Side-chain replacements in a nanobody against a UPF0033 domain-containing protein

The target is a UPF0033 domain-containing protein from Alphaproteobacteria.

Target sequence: MQQIDVTGLKAPLPILKIRRALSAMAHDDVLMVVADDPDLVMVLPAFCEQAGHRLIMARQNGPCFYFELARGGATQKNTPHAFLQHAS

Starting nanobody, numbered sequentially rather than by an antibody scheme: EVQLVESGGGLVQAGGSLRLSCAASGFTGVPDYWGWYRQAPGKQRVVVASITDGGRTSYSNSVKGRFTISRDNAKNTVYLQMNSLKPEDTAVYYCAKALWERADYGLELKLYWGQGTQVTVSS

Here is the predicted structure of the unmutated complex.
């Protein structure tokens, strides 16, 4: 599990760093992200859907947000992953 | 069960305005965030505006200065005021609500989507 710290960064830098890190990872590898920009709460789910990755976990502790992202595979289906309204 | 219903889409001339609304029904407790997303034909869905539980807003560069997101907590509703509309704003617009829900290991983010509303801007 790799980890990156994007605290103190403002758009677009957090997404650029996350994209770069994920692109270097194998399928299903998990990236831990530490951030303090609340914009990522709404941006990361869209980014993951667009890029074919999965947002596994999002937590908040004080001013910091903690995300777990799974690197998607080379084969992207038209069905989005995880964070959409698939709950029953 | 949380359900989101968008309204306010339609056809408008370039330079015109539209106001989108999205109301949530069902459980809506805990800190929540709202977003408006859009998906143009042949493109992927992207975020255009978001608002935190504290009211902090964020916009994509393509809509800054033209679109305004706002929320009415009493009505559990989010709005998107769209001014100075351009043909490239043509898309299906989706509202989304992110809720922090209890899970075994703490709070987990759940994202709920509306069905979408068509906005068409003619030149």
């Amino acid at each position: 599990m790799q980890q990156i710290d994007v605290t103190g960064l403002k758009a677009p830098l957090p997404i650029l760093k996350i994209r770069r890190a994920l692109s270097a990872m194998a399928h299903d590898d998990v990236l831990m992200v530490v951030a303090d920009d609340p914009d990522l709460v709404m941006v990361l789910p869209a980014f993951c859907e667009q890029a074919g990755h999965r947002l596994i976990m999002a937590r908040q502790n004080g001013p910091c947000f903690y995300f777990e992202l799974a690197r998607g595979g080379a084969t992207q289906k038209n069905t989005p992953h995880a964070f959409l309204q698939h709950a029953s | 069960e949380v359900q989101l219903v968008e309204s306010g889409g339609g056809l408008v001339q370039a330079g015109g305005s539209l106001r989108l609304s999205c109301a949530a029904s069902g459980f809506t407790g805990v800190p929540d965030y709202w977003g408006w997303y859009r998906q143009a034909p042949g493109k992927q869905r992207v975020v255009v505006a978001s608002i935190t539980d504290g009211g902090r807003t964020s916009y994509s560069n393509s809509v800054k200065g033209r679109f305004t997101i706002s929320r009415d907590n009493a009505k559990n509703t989010v709005y998107l005021q769209m001014n100075s509309l351009k043909p490239e704003d043509t898309a299906v617009y989706y509202c989304a609500k992110a809720l922090w829900e209890r899970a075994d290991y703490g709070l987990e983010l759940k994202l709920y989507w509306g069905q979408g509303t068509q906005v068409t801007v003619s030149s």

All structures and effects on binding described here are computed, not measured.

The first candidate carries L111Y in the binder's CDR3. The starting design has no reliable placement on the target, so no contacts can be assigned to Leu111. There is reason to expect that L111Y strengthens binding, and the candidate becomes the parent sequence. Tyr111 hydrogen-bonds to the backbone of target Val41 and packs against Val41, Pro45 and Leu55. It probably anchors the loop by pairing a ring suited to this nonpolar patch with a hydroxyl that reaches the main chain.

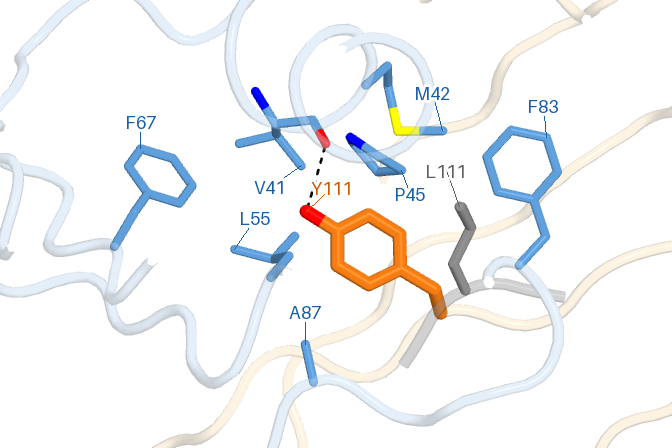
L111Y, with the old side chain in gray, the new one in orange and target residues, including Val41, Pro45 and Leu55, in blue. Only one of the repeated predictions is pictured each time, with dashes for its possible hydrogen bonds; only those that persist from model to model count as bonds in the text.

S50K replaces a CDR2 serine that rests against target Met42. When it is introduced into the parent sequence, predicted binding is weakened, and Ser50 stays. The complex can no longer be modelled with confidence, but a long, charged lysine plausibly fits poorly where a small residue meets a nonpolar one.

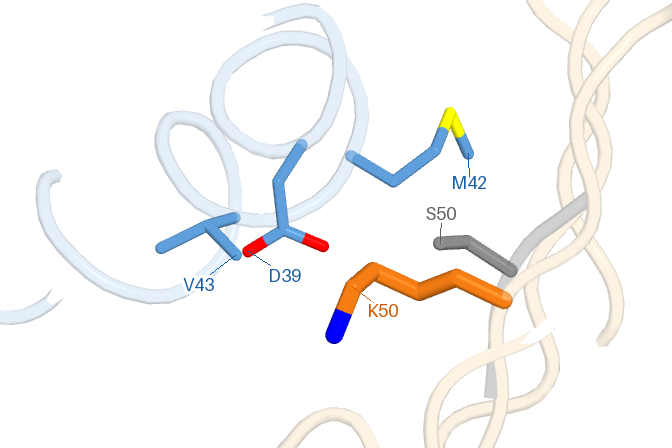
S50K, shown with target Asp39, Met42 and Val43.

Also in CDR2, S58T alters a serine that hydrogen-bonds to target Asp39. Carrying S58T, the binder is predicted to bind less well than the parent sequence, which is kept. Thr58 touches Asp39 without the hydrogen bond, and binder Tyr33 loses contact with target Phe65. Threonine still has a hydroxyl, but its added methyl group may turn that hydroxyl away from the carboxylate.

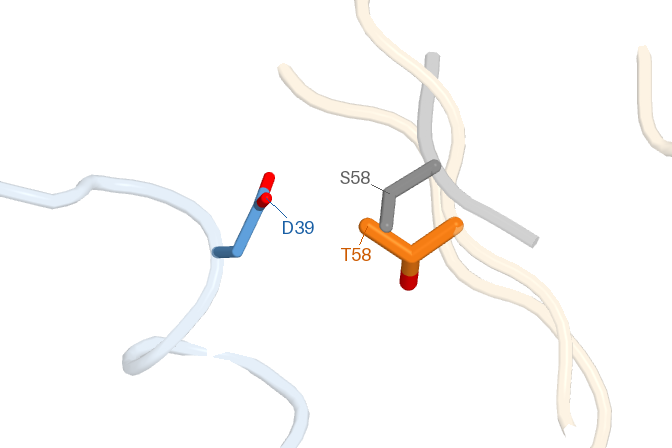
S58T beside target Asp39.

Y111F removes the hydroxyl from binder Tyr111, which bonds to the backbone of target Val41 and lies against Val41, Pro45 and Leu55. With Y111F in place, the binder is computed to underperform the parent sequence by a wide margin, so tyrosine is retained. No dependable binding geometry emerges. Since the ring is preserved, the loss suggests that the hydrogen bond is central to this position.

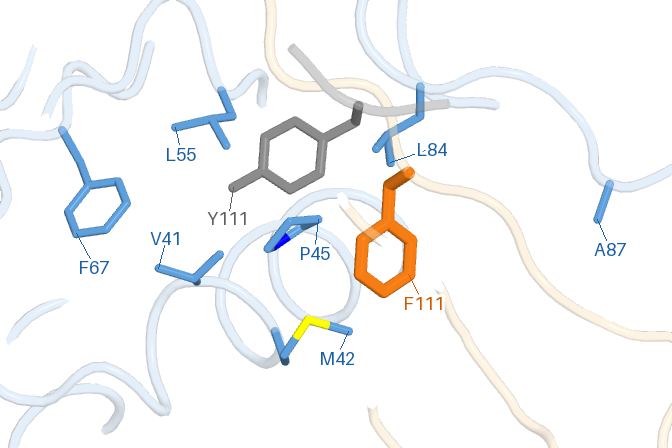
Y111F among target Val41, Pro45, Leu55 and Phe67.

Y111N puts a small amide in place of the same tyrosine on target Val41, Pro45 and Leu55. The replacement is expected to make binding far weaker and is set aside. The binder's placement is again uncertain. Asparagine can form hydrogen bonds, but it is probably too short to reach the Val41 backbone and too polar for the surrounding patch.

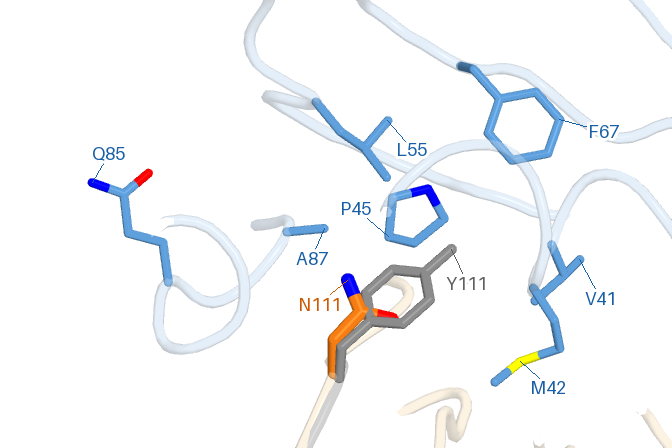
Y111N laid onto the pose of the parent sequence, with target Val41, Pro45 and Leu55.

L109Y changes a CDR3 leucine that contacts target Val41 and Ala58 and shares a main-chain hydrogen bond with Ala58. Once it enters the parent sequence, modelled binding is weakened, and the replacement is dropped. The resulting complex is too uncertain to assign contacts. A long, rigid ring may not fit where the two backbones approach so closely.

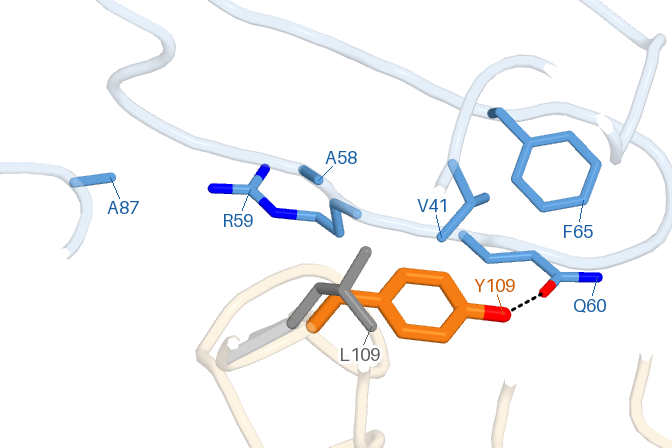
L109Y, shown with target Val41, Ala58, Gln60 and Phe65.

L107E replaces a CDR3 leucine that only grazes target Arg59. Carrying L107E, the binder is greatly improved in predicted binding, and this candidate becomes the parent sequence. Glu107 forms a main-chain hydrogen bond with target Gln60 and packs against Gln60 and Asn61. Binder Tyr111 gains contact with target Ala58, while binder Trp100 loses its packing against Arg59 and Gln60. No salt bridge to Arg59 appears, so the benefit may come from a polar residue letting the loop settle along the target strand.

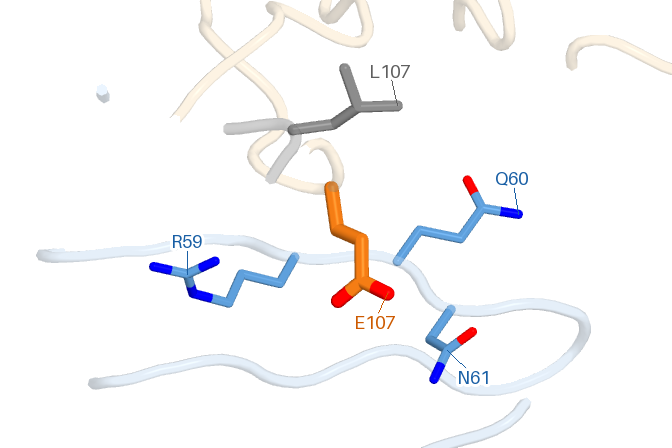
L107E beside target Arg59, Gln60 and Asn61.

Y111L restores the starting leucine in place of a tyrosine that now touches target Val41, Pro45, Leu55 and Ala58. With Y111L in place, the binder is predicted to fall far below the parent sequence, and Tyr111 remains. The binder has no well-defined position on the target, which suggests that Glu107 cannot make up for the missing ring and hydroxyl.

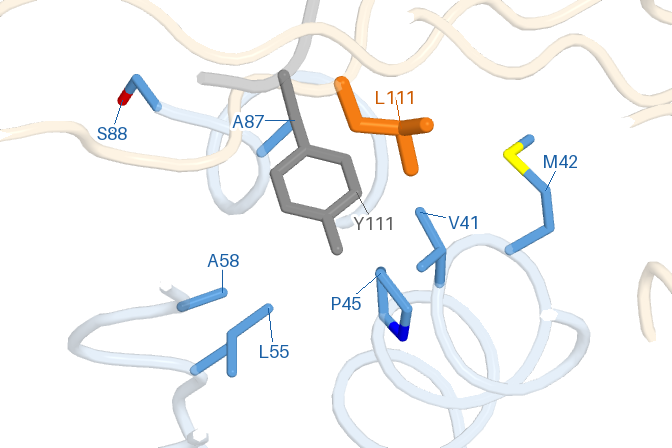
Y111L among target Val41, Pro45, Leu55 and Ala58.

In CDR1, Y33I replaces a tyrosine that packs against target Val41, Met42 and Phe65 and hydrogen-bonds to Gln60. There is reason to expect weaker binding, and the parent sequence stands. Ile33 keeps only the Val41 and Met42 contacts. Binder Val47 and Trp100 gain contact with target Val43 and Gln60, respectively, but binder Glu107 and Tyr111 lose Asn61 and Ala58. Isoleucine seems to supply the nonpolar surface of tyrosine without its reach or polar tip.

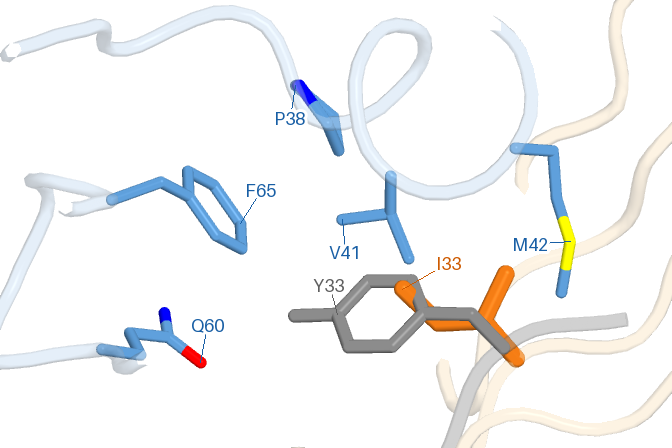
Y33I, shown with target Val41, Met42, Gln60 and Phe65.

Y111V places a short, branched residue where the binder's tyrosine meets target Val41, Pro45, Leu55 and Ala58. When it is introduced, computed binding is greatly weakened, so it is not carried forward. No convincing arrangement of the complex is found. Valine presumably covers little of the patch, and its side chain cannot hydrogen-bond to the Val41 backbone.

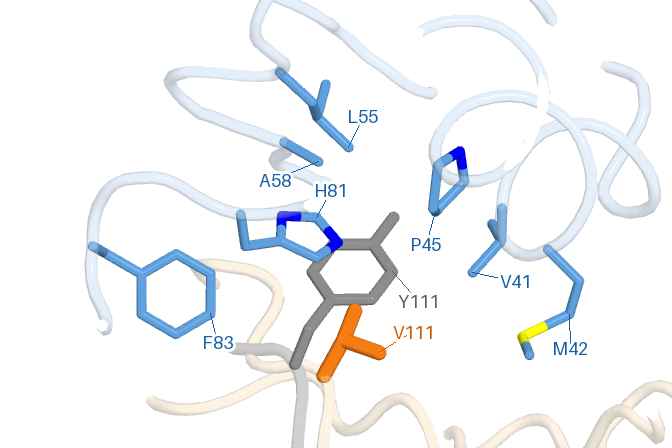
Y111V among target Val41, Met42, Pro45 and Leu55.

R56H changes a CDR2 arginine that forms salt bridges with target Asp37 and Asp39 and leans on Pro38. Carrying R56H, the binder is essentially unchanged in predicted binding, and the parent sequence keeps Arg56. His56 makes only glancing contact with Asp39. The salt bridges may add little net benefit, as is common when charged groups can interact nearly as well with water.

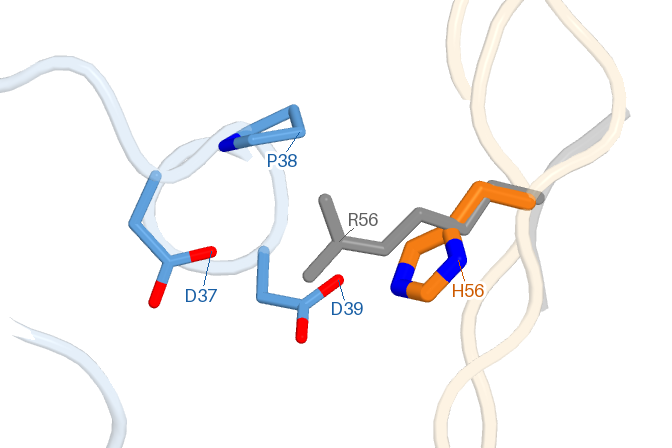
R56H beside target Asp37, Pro38 and Asp39.

L109T replaces the binder leucine that now touches target Val41, Ala58, Gln60 and Phe65. With L109T in place, the binder is expected to underperform the parent sequence, and the candidate is set aside. Thr109 keeps the main-chain bond to Ala58 and adds a hydrogen bond to that residue's backbone, but packs only against Ala58. Among other shifts, binder Tyr33 and Glu107 lose their hydrogen bonds to target Gln60. The new polar contact apparently does not repay these losses.

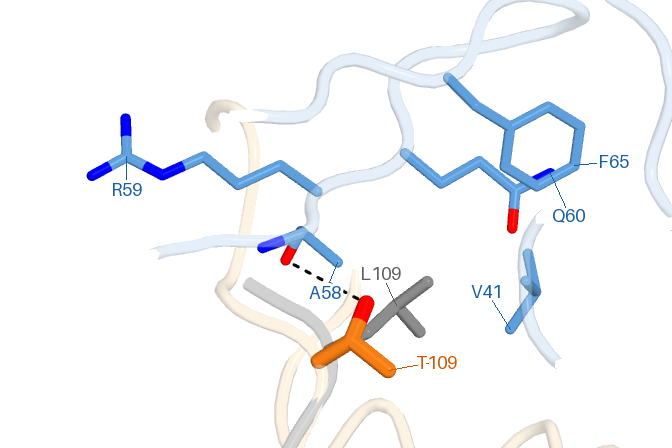
L109T, shown with target Val41, Ala58, Gln60 and Phe65.

L109I exchanges the same leucine, with its contacts to target Val41, Ala58, Gln60 and Phe65, for its isomer. The replacement is expected to make binding stronger, and it joins the parent sequence. Ile109 keeps the main-chain bond to Ala58 and packs against Val41, Ala58, Arg59 and Phe65. Binder Trp100 gains contact with target Val41 and takes over from binder Tyr33 in hydrogen-bonding to Gln60. Tyr33 also trades target Phe65 for Pro38, which binder Thr52 no longer touches. Branching nearer the backbone may improve the fit, although the threonine result suggests that nonpolar bulk must be preserved too.

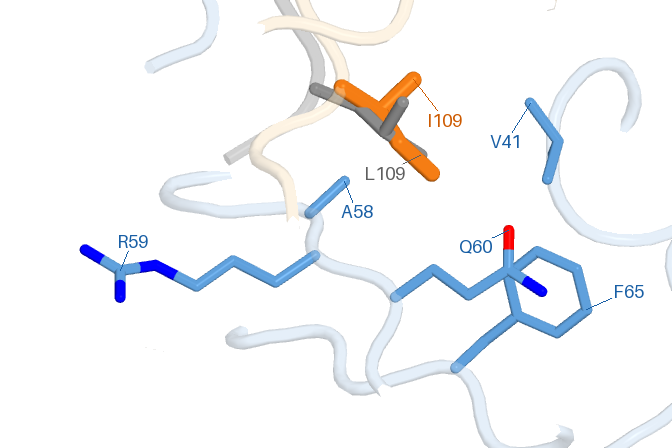
L109I, shown with target Val41, Ala58, Arg59 and Phe65.

Y111M replaces the binder tyrosine that, in this parent sequence, bonds to the backbone of target Val41 and contacts Val41, Pro45, Leu55, Leu84 and Ala87. When it is introduced, predicted binding is greatly weakened, and Tyr111 is kept. Met111 touches only target Met42 and Pro45, and the backbone hydrogen bond between binder Arg45 and target Gln50 disappears. A flexible thioether appears unable to stand in for a hydroxyl held on a rigid ring.

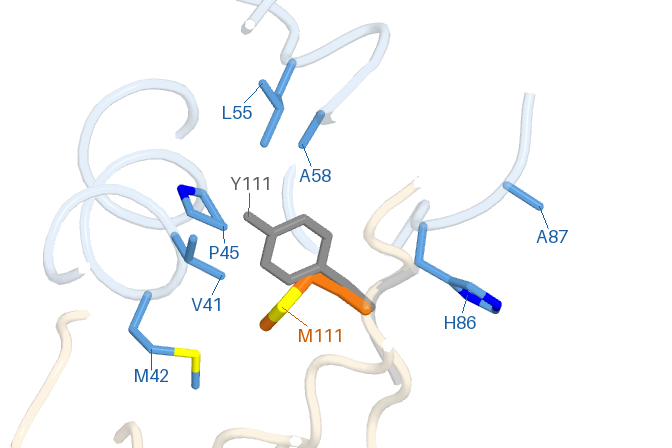
Y111M among target Val41, Met42, Pro45 and Leu55.

E108N changes a CDR3 glutamate that lies against target Arg59. Carrying E108N, the binder is modelled to bind about as well as the parent sequence, which retains Glu108. Asn108 hydrogen-bonds to Arg59. One modest contact seems to substitute for another, with no evident need for a negative charge.

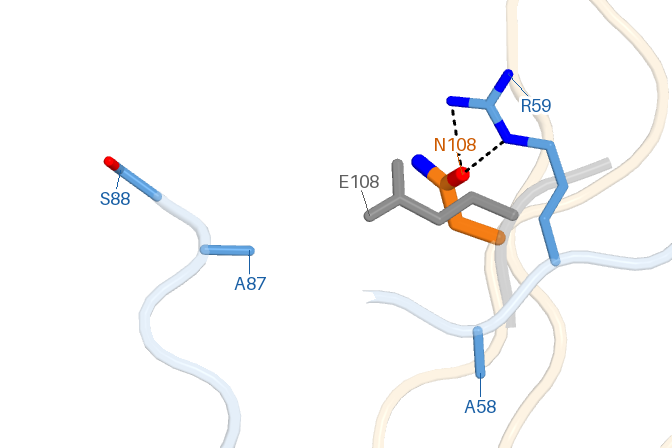
E108N beside target Ala58, Arg59, Ala87 and Ser88.

Y105F removes the hydroxyl from a CDR3 tyrosine that merely brushes target Arg59. With Y105F in place, the binder roughly matches the parent sequence in predicted binding, and Tyr105 stays. Phe105 is just as lightly engaged, although binder Tyr111 regains contact with target Ala58. This hydroxyl is probably dispensable because it has no hydrogen-bonding partner on the target.

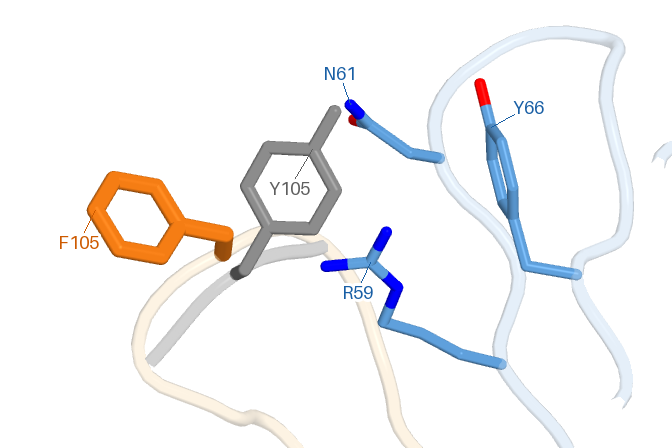
Y105F, shown with target Arg59, Asn61 and Tyr66.

The best design overall carries L107E+I109 and Tyr111 in CDR3, the product of L107E+L109I+L111Y. It is predicted to bind far better than the starting nanobody, and its interface is modelled with confidence.

Final sequence: EVQLVESGGGLVQAGGSLRLSCAASGFTGVPDYWGWYRQAPGKQRVVVASITDGGRTSYSNSVKGRFTISRDNAKNTVYLQMNSLKPEDTAVYYCAKALWERADYGEEIKYYWGQGTQVTVSS

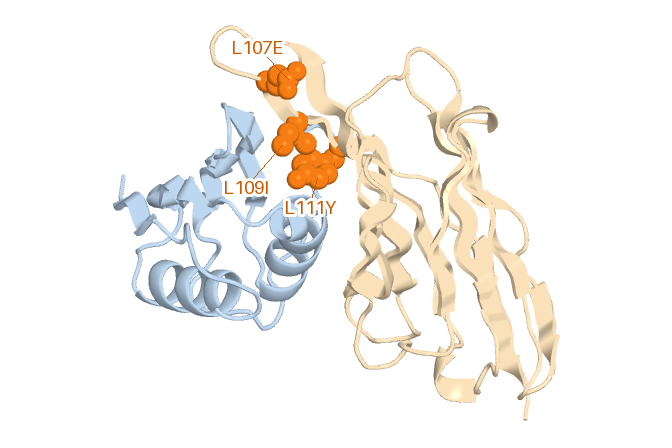
The whole final complex, with the target in pale blue, the binder in pale orange and the side chains that differ from the start as orange spheres.

The predictions favor, above all, tyrosine at binder position 111, where it covers the target's Val41, Pro45 and Leu55 and hydrogen-bonds to the Val41 backbone. They also favor a CDR3 that pairs its main chain with target Ala58 and Gln60, with glutamate preferred to leucine at 107 and a medium-sized aliphatic residue at 109, isoleucine being the best tried. Around target Met42 and Asp39, they prefer tyrosine at binder position 33 and small serines at 50 and 58. Binder Trp100 meets target Val41 and Gln60, and framework residues Tyr37, Gln44, Arg45 and Trp113 line the target's helical stretch from Met42 to Gln50, though no candidate tests their contribution.

The predictions disfavor giving up the tyrosine at 111, even for phenylalanine, as well as a bulky aromatic or small polar residue at 109, isoleucine at 33, lysine at 50 and threonine at 58. Binder positions 56, 105 and 108 tolerate the replacements tried. On the whole, the modelled target rewards close nonpolar packing joined to backbone hydrogen bonds more than it rewards pairing of charges.